# Mutations in a two-helix minibinder against a bacterial tetratricopeptide repeat protein

The binder covered a largely helical surface of a bacterial tetratricopeptide repeat protein. Exposed aromatic and aliphatic side chains formed the middle of the site, an arginine and a glutamate lay at one end, and a loop ran alongside. All structures were computed, and each outcome describes how binding was predicted to change, with nothing measured.

Target sequence: MNLELKILRRDAIPAALEKAHRYRLLNEPEQAESICEDVLSIDPDNQAALASLILALTDRFGSSRPVPPRYVRELLPRLTGDYERAYFAGIIAEREGIAWLRSGQPRSGEAAFVCFHDAMNHFETAEALSPPANDDALLRWNSCARMIMKHPDVYPTDVLATEVYVGD

Starting binder sequence: MLTEKQKRKKKRKKQIAKIYVTHIKKSAKRLGKAVKNGASDEKVIEDAELLLFLIKNFLEFLKKD

A model of the two together, with the target as the first chain:
């Protein structure tokens, strides 16, 4: 026996998405995810809902109730903007890399490096597509680079020994 | 003549290539140790799949203009 879900009114979508954003800030990503699903059930191509859903799902990486990153990546083709597809592909990869680091497994450094490098490639694409006033992709690229450089398991010390570089 | 932006991009590409090769060496050593120590097929497959993944990503990186 399945419970039949209630249907959100179309004119309530903006307020619902504001609530989803607030739940993410409160560190309640499953609540934000549920609201995004309600919006998408009546407006399947709602771009703000898709973006918020991706963010909520990536907040669950490395949590006690994680989602597979491949599931989140399947949402990317539903984004119509080239910038948004590249930017959120970068976010998914970056947060997967962070989850690898938090796992502490013997292979986590190798896996995290590939994830951060993939994220940096996506952010480079997004940066090229963004308007001049939007530096989000540049900032995320720099964050990935710092994560790589600051974690010996991701950026081995012998590679650093060949470069004379004073940190950021 | 290379601009400063082009010089930084070239240096970054060399650094990333070195990191890939270091991870490939570590992953291959882990796989070899697993086989030598008689690890389960599941463990050996897992280690081999990571190595393959690293090599595939390195090749894609090298082919990128």
């Amino acid at each position: 026996m399945n419970l039949e879900l209630k249907i959100l009114r179309r004119d309530a979508i903006p307020a619902a998405l504001e609530k989803a954003h607030r739940y993410r800030l409160l560190n309640e990503p499953e609540q934000a995810e549920s609201i995004c699903e309600d919006v998408l059930s009546i407006d399947p191509d709602n771009q703000a809902a898709l973006a918020s859903l991706i963010l909520a799902l990536t907040d669950r990486f490395g949590s006690s109730r994680p989602v597979p990153p491949r599931y989140v990546r399947e949402l990317l083709p539903r984004l119509t903007g080239d910038y948004e597809r590249a930017y959120f592909a970068g976010i998914i990869a970056e947060r997967e890399g962070i989850a690898w680091l938090r796992s502490g497994q013997p292979r986590s450094g190798e896996a995290a490096f590939v994830c951060f490098h993939d994220a940096m490639n996506h952010f480079e694409t997004a940066e090229a597509l963004s308007p001049p006033a939007n530096d989000d992709a540049l900032l995320r690229w720099n964050s990935c680079a710092r994560m790589i450089m600051k974690h010996p398991d991701v950026y081995p010390t012998d590679v650093l020994a060949t470069e004379v570089y004073v940190g950021d | 003549m290379l601009t400063e932006k082009q010089k930084r991009k070239k240096k970054r590409k060399k650094q990333i290539a070195k990191i890939y090769v270091t991870h490939i060496k570590k992953s291959a050593k882990r796989l070899g140790k697993a086989v030598k120590n008689g690890a389960s097929d599941e463990k050996v497959i897992e280690d081999a799949e990571l190595l393959l993944f690293l090599i595939k990503n390195f090749l894609e990186f090298l082919k990128k203009d």

The binder had 65 residues, so every residue numbered above 100 belongs to the target. Its first helix lay across Phe113, His117 and the loop around Val154, while its second ran past Arg107, Glu110, Val114 and His117. Each mutant was made from the working design, the best sequence up to that point, and compared with it.

1. I16F, in the first helix, ranked better. Isoleucine had touched only His117, whereas phenylalanine also reached Phe113 and Met120. The broad ring probably covered this aromatic and nonpolar patch more fully, outweighing a lost contact between the binder's His23 and Pro156. The mutation entered the working design.

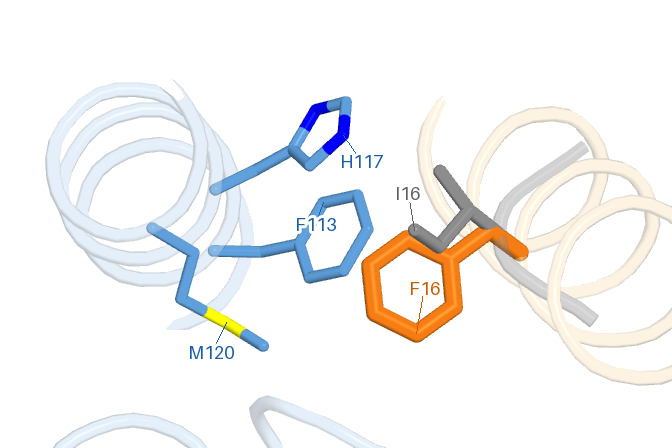
I16F with the old side chain in gray, the new one in orange, and target residues Phe113, His117 and Met120 in blue. Each close-up shows one of several predicted models, with close polar atoms joined by dashes; the text follows the consensus of the predictions, so the two can differ.

2. F53Y, in the second helix, left the ranking about level and was not kept. Both rings rested against Val114, which the binder's Leu54 now also touched. The added hydroxyl appeared to offer little against a nonpolar partner.

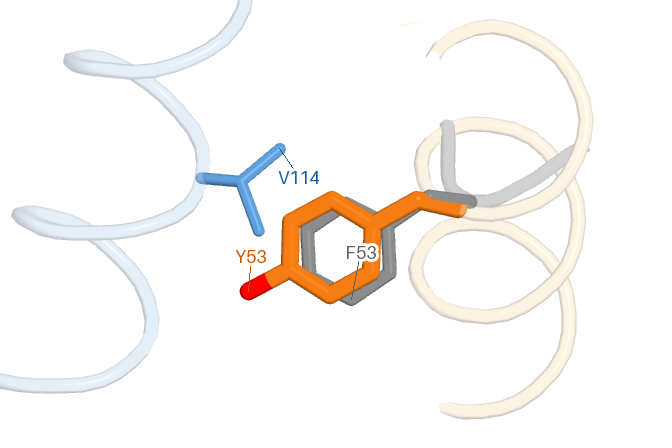
F53Y beside the target's Val114.

3. K18R, in the first helix, brought no clear predicted change. Arginine settled against Val159, which lysine had only grazed, but the closer contact seemed to count for little. Lys18 stayed.

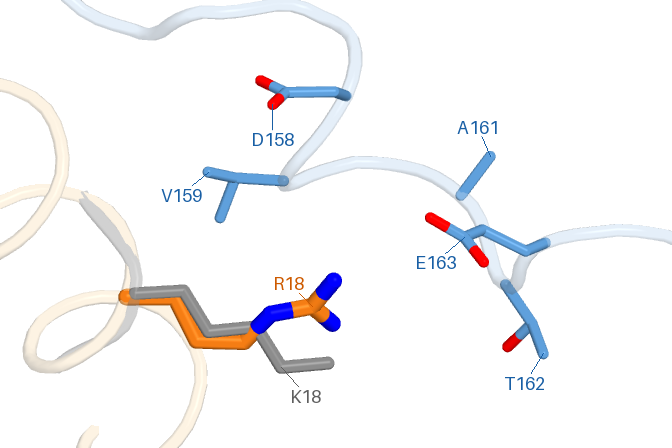
K18R with target residues Asp158, Val159 and Glu163.

4. K11R ranked about the same and was set aside. Neither side chain made a lasting target contact from this early part of the first helix. The binder's Lys18 gained a salt bridge to Glu163, without evident benefit.

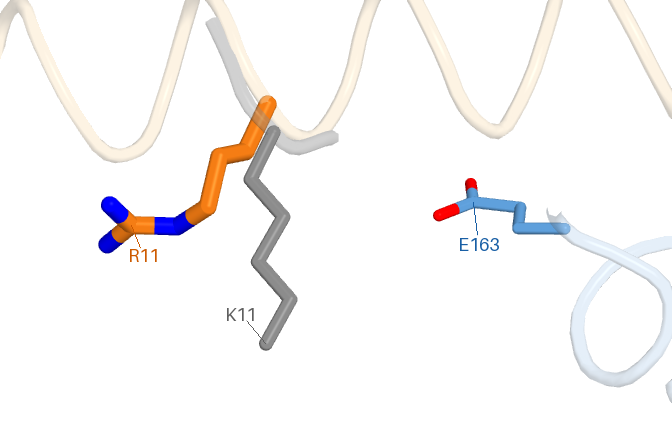
K11R and the target's Glu163.

5. F16L caused a large predicted loss. Leucine still met Phe113 and His117 but fell short of Met120, as isoleucine had. Hydrophobic character alone was apparently no substitute for the reach and flat face of the ring, and Phe16 was retained.

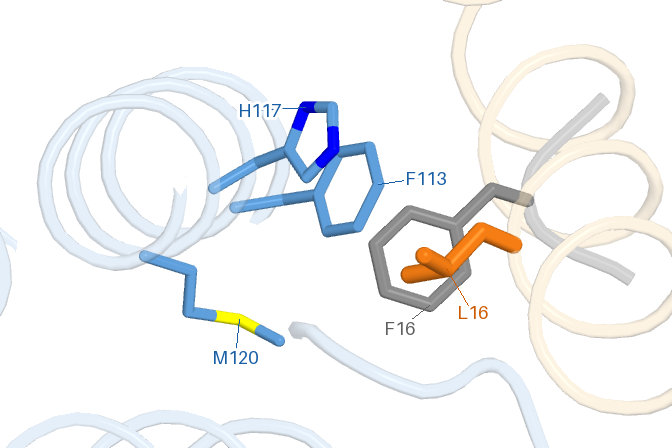
F16L with target residues Phe113, His117 and Met120.

6. R30K, late in the first helix, ranked far lower and was dropped. Arginine had hydrogen-bonded to the Pro106 backbone and formed a salt bridge with Glu110. Lysine did neither and lay against the similarly charged Arg107, which lost its salt bridge to the binder's Glu46. Arginine's branched guanidinium group probably linked partners that a single amine could not.

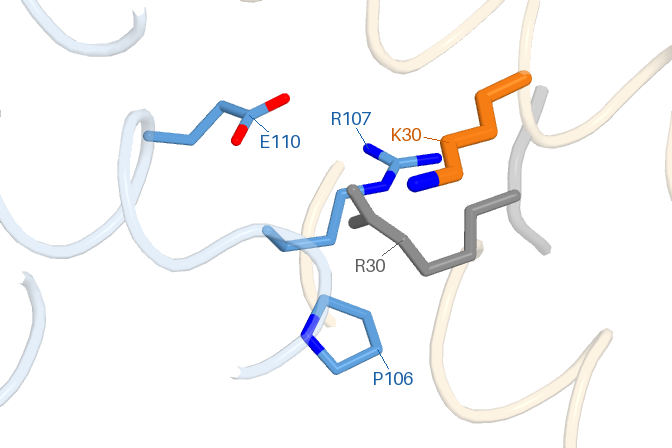
R30K among target residues Pro106, Arg107 and Glu110.

7. With H23N, midway along the first helix, the modelled interaction got weaker. Asparagine preserved the hydrogen bond to the Val154 backbone and the Glu110 contact, but no longer packed against Phe113 or Val154. New contacts elsewhere did not compensate, suggesting that the ring's bulk mattered. His23 remained.

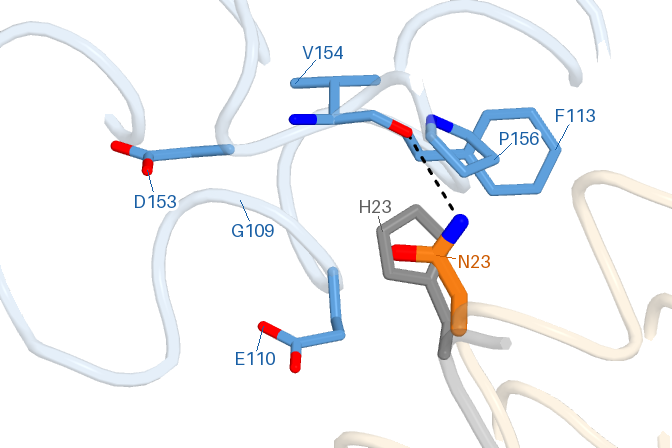
H23N with target residues Glu110, Phe113 and Val154.

8. R30E ranked far worse and was discarded. Glutamate still touched Arg107 but lost the bonds to Pro106 and Glu110, and the binder's Glu46 again lost its salt bridge. Although the binder's Ser27 and Asp47 gained bonds to Arg107, both replacements at position 30 pointed to a need for arginine's particular network.

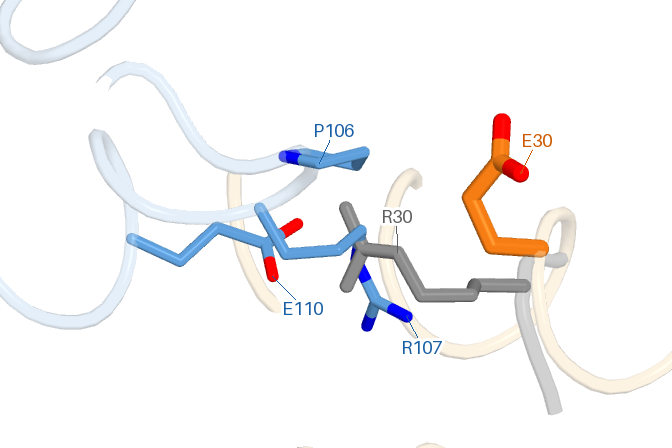
R30E among target residues Pro106, Arg107 and Glu110.

9. K18S gave a predicted loss and was not adopted. Serine lacked even lysine's glancing contact with Val159. Elsewhere, the binder's Gln15 left Leu160 and Arg30 lost its hydrogen bond to Pro106, so the cost may have been indirect.

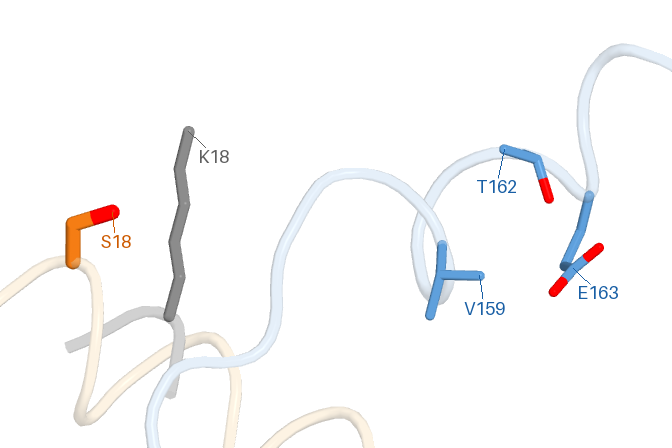
K18S with target residues Val159, Thr162 and Glu163.

10. L50F, in the second helix, ranked higher. In the working design leucine had touched only Arg107, while phenylalanine spanned Arg107, Glu110 and Ala111. The ring plausibly covered the alanine and the carbon stems of the charged residues. The binder's Gln15 also moved from Leu160 to Glu163, with which Lys18 formed a salt bridge. Phe50 was carried forward with Phe16.

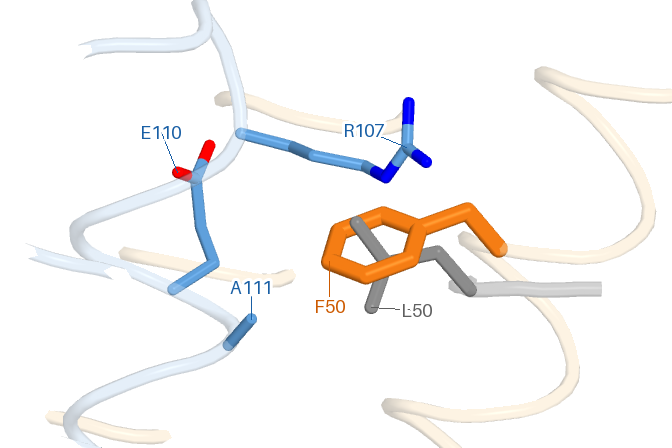
L50F with target residues Arg107, Glu110 and Ala111.

11. F16R made the modelled interaction much weaker and was rejected. Arginine hydrogen-bonded to His117 but gave up Phe113 and Met120, and the binder's Arg12 lost its contacts with Glu124 and Trp141. A flexible, charged side chain seemed poorly suited to the patch the ring had covered.

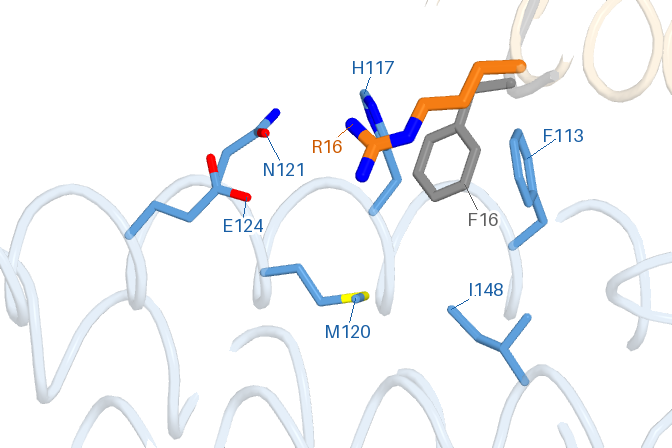
F16R with target residues including Phe113, His117, Met120 and Glu124.

12. F53L ranked lower, so Phe53 stayed. Leucine made no stable contact with the target, and the binder's Asn57 also came away from Val114. Since tyrosine had been tolerated, the position probably needed a ring's length to reach that valine.

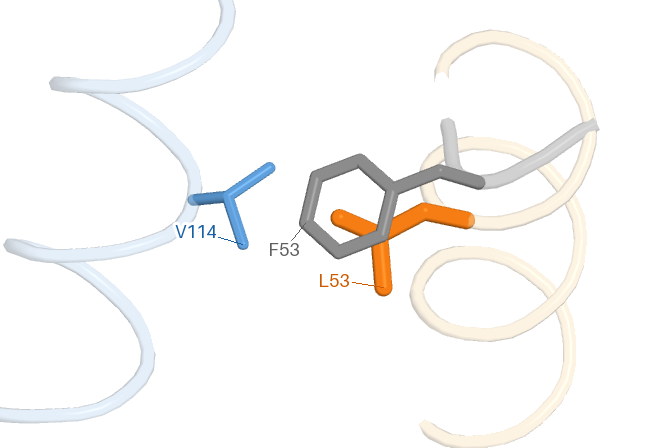
F53L beside the target's Val114.

13. T22Y, in the first helix, produced neither a predicted gain nor a loss and was left out. Tyrosine kept the Pro156 contact and added Val159. A new salt bridge from the binder's Lys26 to Glu110 came with the loss of one from Arg12 to Glu124, so the changes may have cancelled.

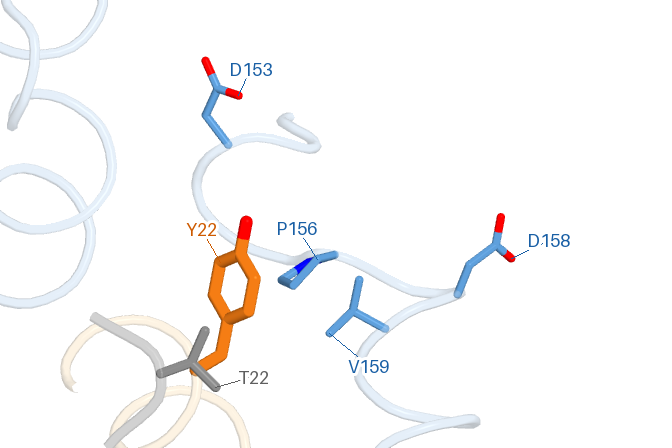
T22Y with target residues Asp153, Pro156, Asp158 and Val159.

14. K18Y ranked level with the working design, which kept its lysine. Tyrosine exchanged the Glu163 salt bridge for a hydrogen bond to Asp158 and contact with Val159. The binder's Lys11 took over Glu163, while Arg12 lost its bridge to Glu124, in what looked like an even trade.

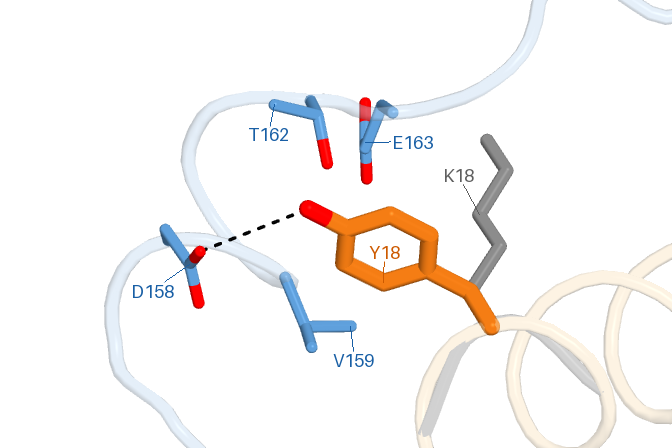
K18Y with target residues Asp158, Val159 and Glu163.

15. F61H, near the end of the second helix, gave a predicted gain and joined the working design. Both rings lay against His117, so the local contacts did not explain the result. A more polar side chain may have suited this edge of the site. Farther away, the binder's Glu46 gained packing against Arg107, and Asp47 formed a salt bridge to it.

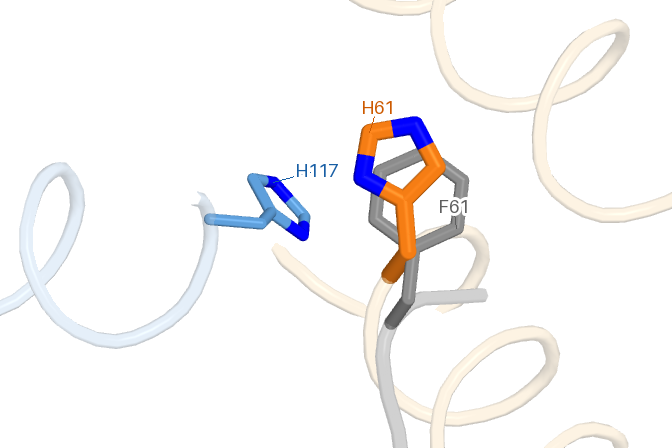
F61H beside the target's His117.

16. H61N left the modelled interaction essentially unchanged, and His61 was retained. Asparagine held the His117 contact, although the binder's Asp47 lost its bridge to Arg107. This suggested that polarity at position 61 mattered more than either a ring or that distant bridge.

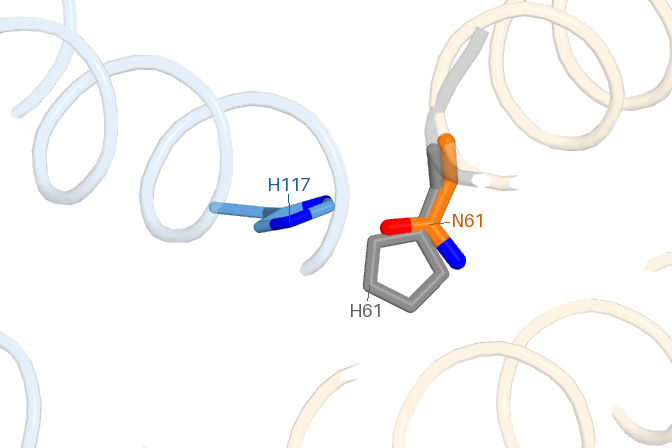
H61N beside the target's His117.

17. H23Q ranked worse and was not kept. Glutamine maintained contact with Glu110 and Phe113 and the hydrogen bond to the Val154 backbone but, like asparagine, stopped packing against Val154. Histidine's advantage probably lay in supplying the bond and a close fit together.

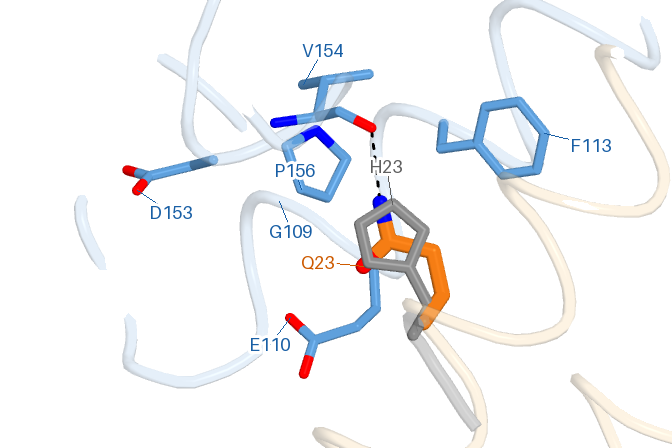
H23Q with target residues Glu110, Phe113 and Val154.

18. K18F made no appreciable difference to the ranking, and lysine stayed. Lys18 had no persistent partner in this working design, whereas phenylalanine reached Leu160. The position appeared to accept large side chains of varied chemistry, with only the small serine ranking lower.

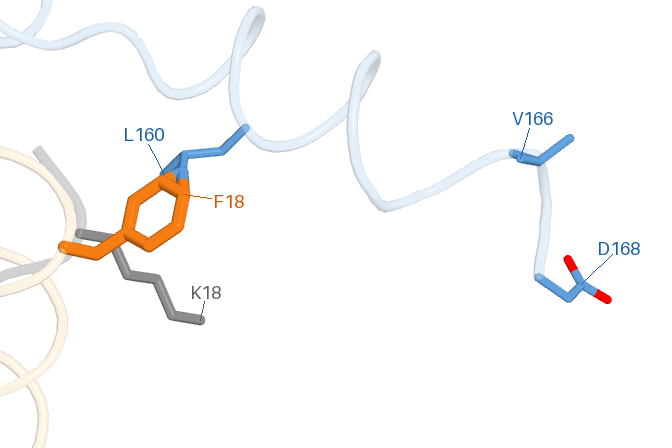
K18F with target residues Leu160, Val166 and Asp168.

19. K25I, in the first helix, ranked about the same and was not carried forward. Isoleucine lost lysine's contact with Tyr165, while the binder's Gln15 gained one with Tyr155. The Tyr165 contact seemed dispensable.

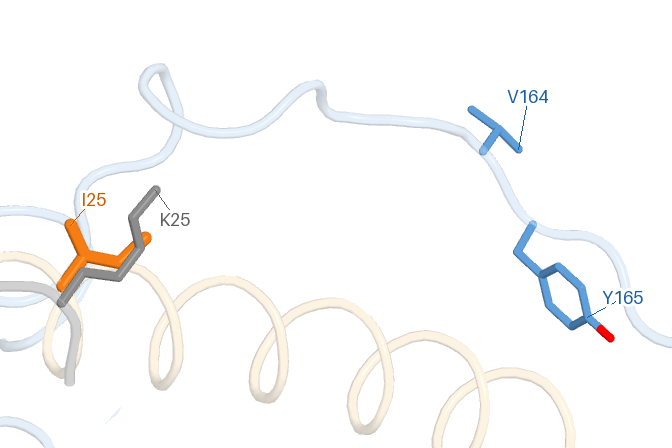
K25I with target residues Val164 and Tyr165.

The best design combined I16F, L50F and F61H. It ranked far better than the start, and its interface was predicted with confidence.

Final binder sequence: MLTEKQKRKKKRKKQFAKIYVTHIKKSAKRLGKAVKNGASDEKVIEDAEFLLFLIKNFLEHLKKD

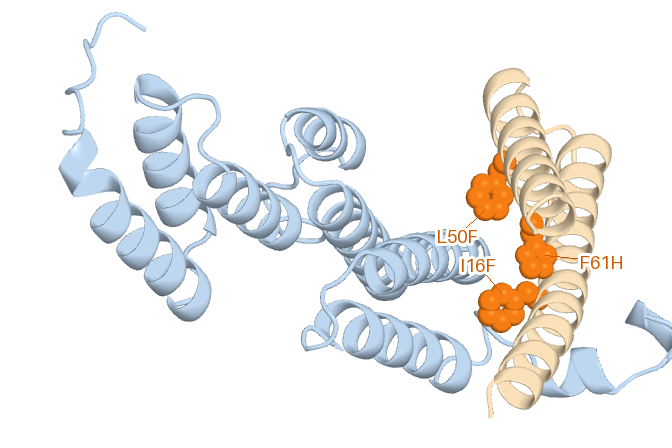
The final complex, with the target in pale blue, the binder in pale orange and the side chains that differ from the start as orange spheres.

Against this target, the predictions favored aromatic rings at three binder positions: phenylalanine at 16 over Phe113, His117 and Met120, phenylalanine at 50 over Arg107, Glu110 and Ala111, and phenylalanine or tyrosine at 53 against Val114. They also favored His23, which both bonded to and packed against Val154, and Arg30, which linked Pro106 with Glu110. Beside His117, position 61 did best with a polar residue, either histidine or asparagine. The binder's Ile19 and Tyr20 also covered Phe113 but were never varied.

Positions 11, 22 and 25 tolerated the replacements tried without improving, as did 18 while its side chain stayed large. The changes to avoid, by these predictions, were aliphatic or charged residues at 16, leucine at 53, serine at 18, amides at 23, and the loss of arginine at 30, even to a lysine of the same charge.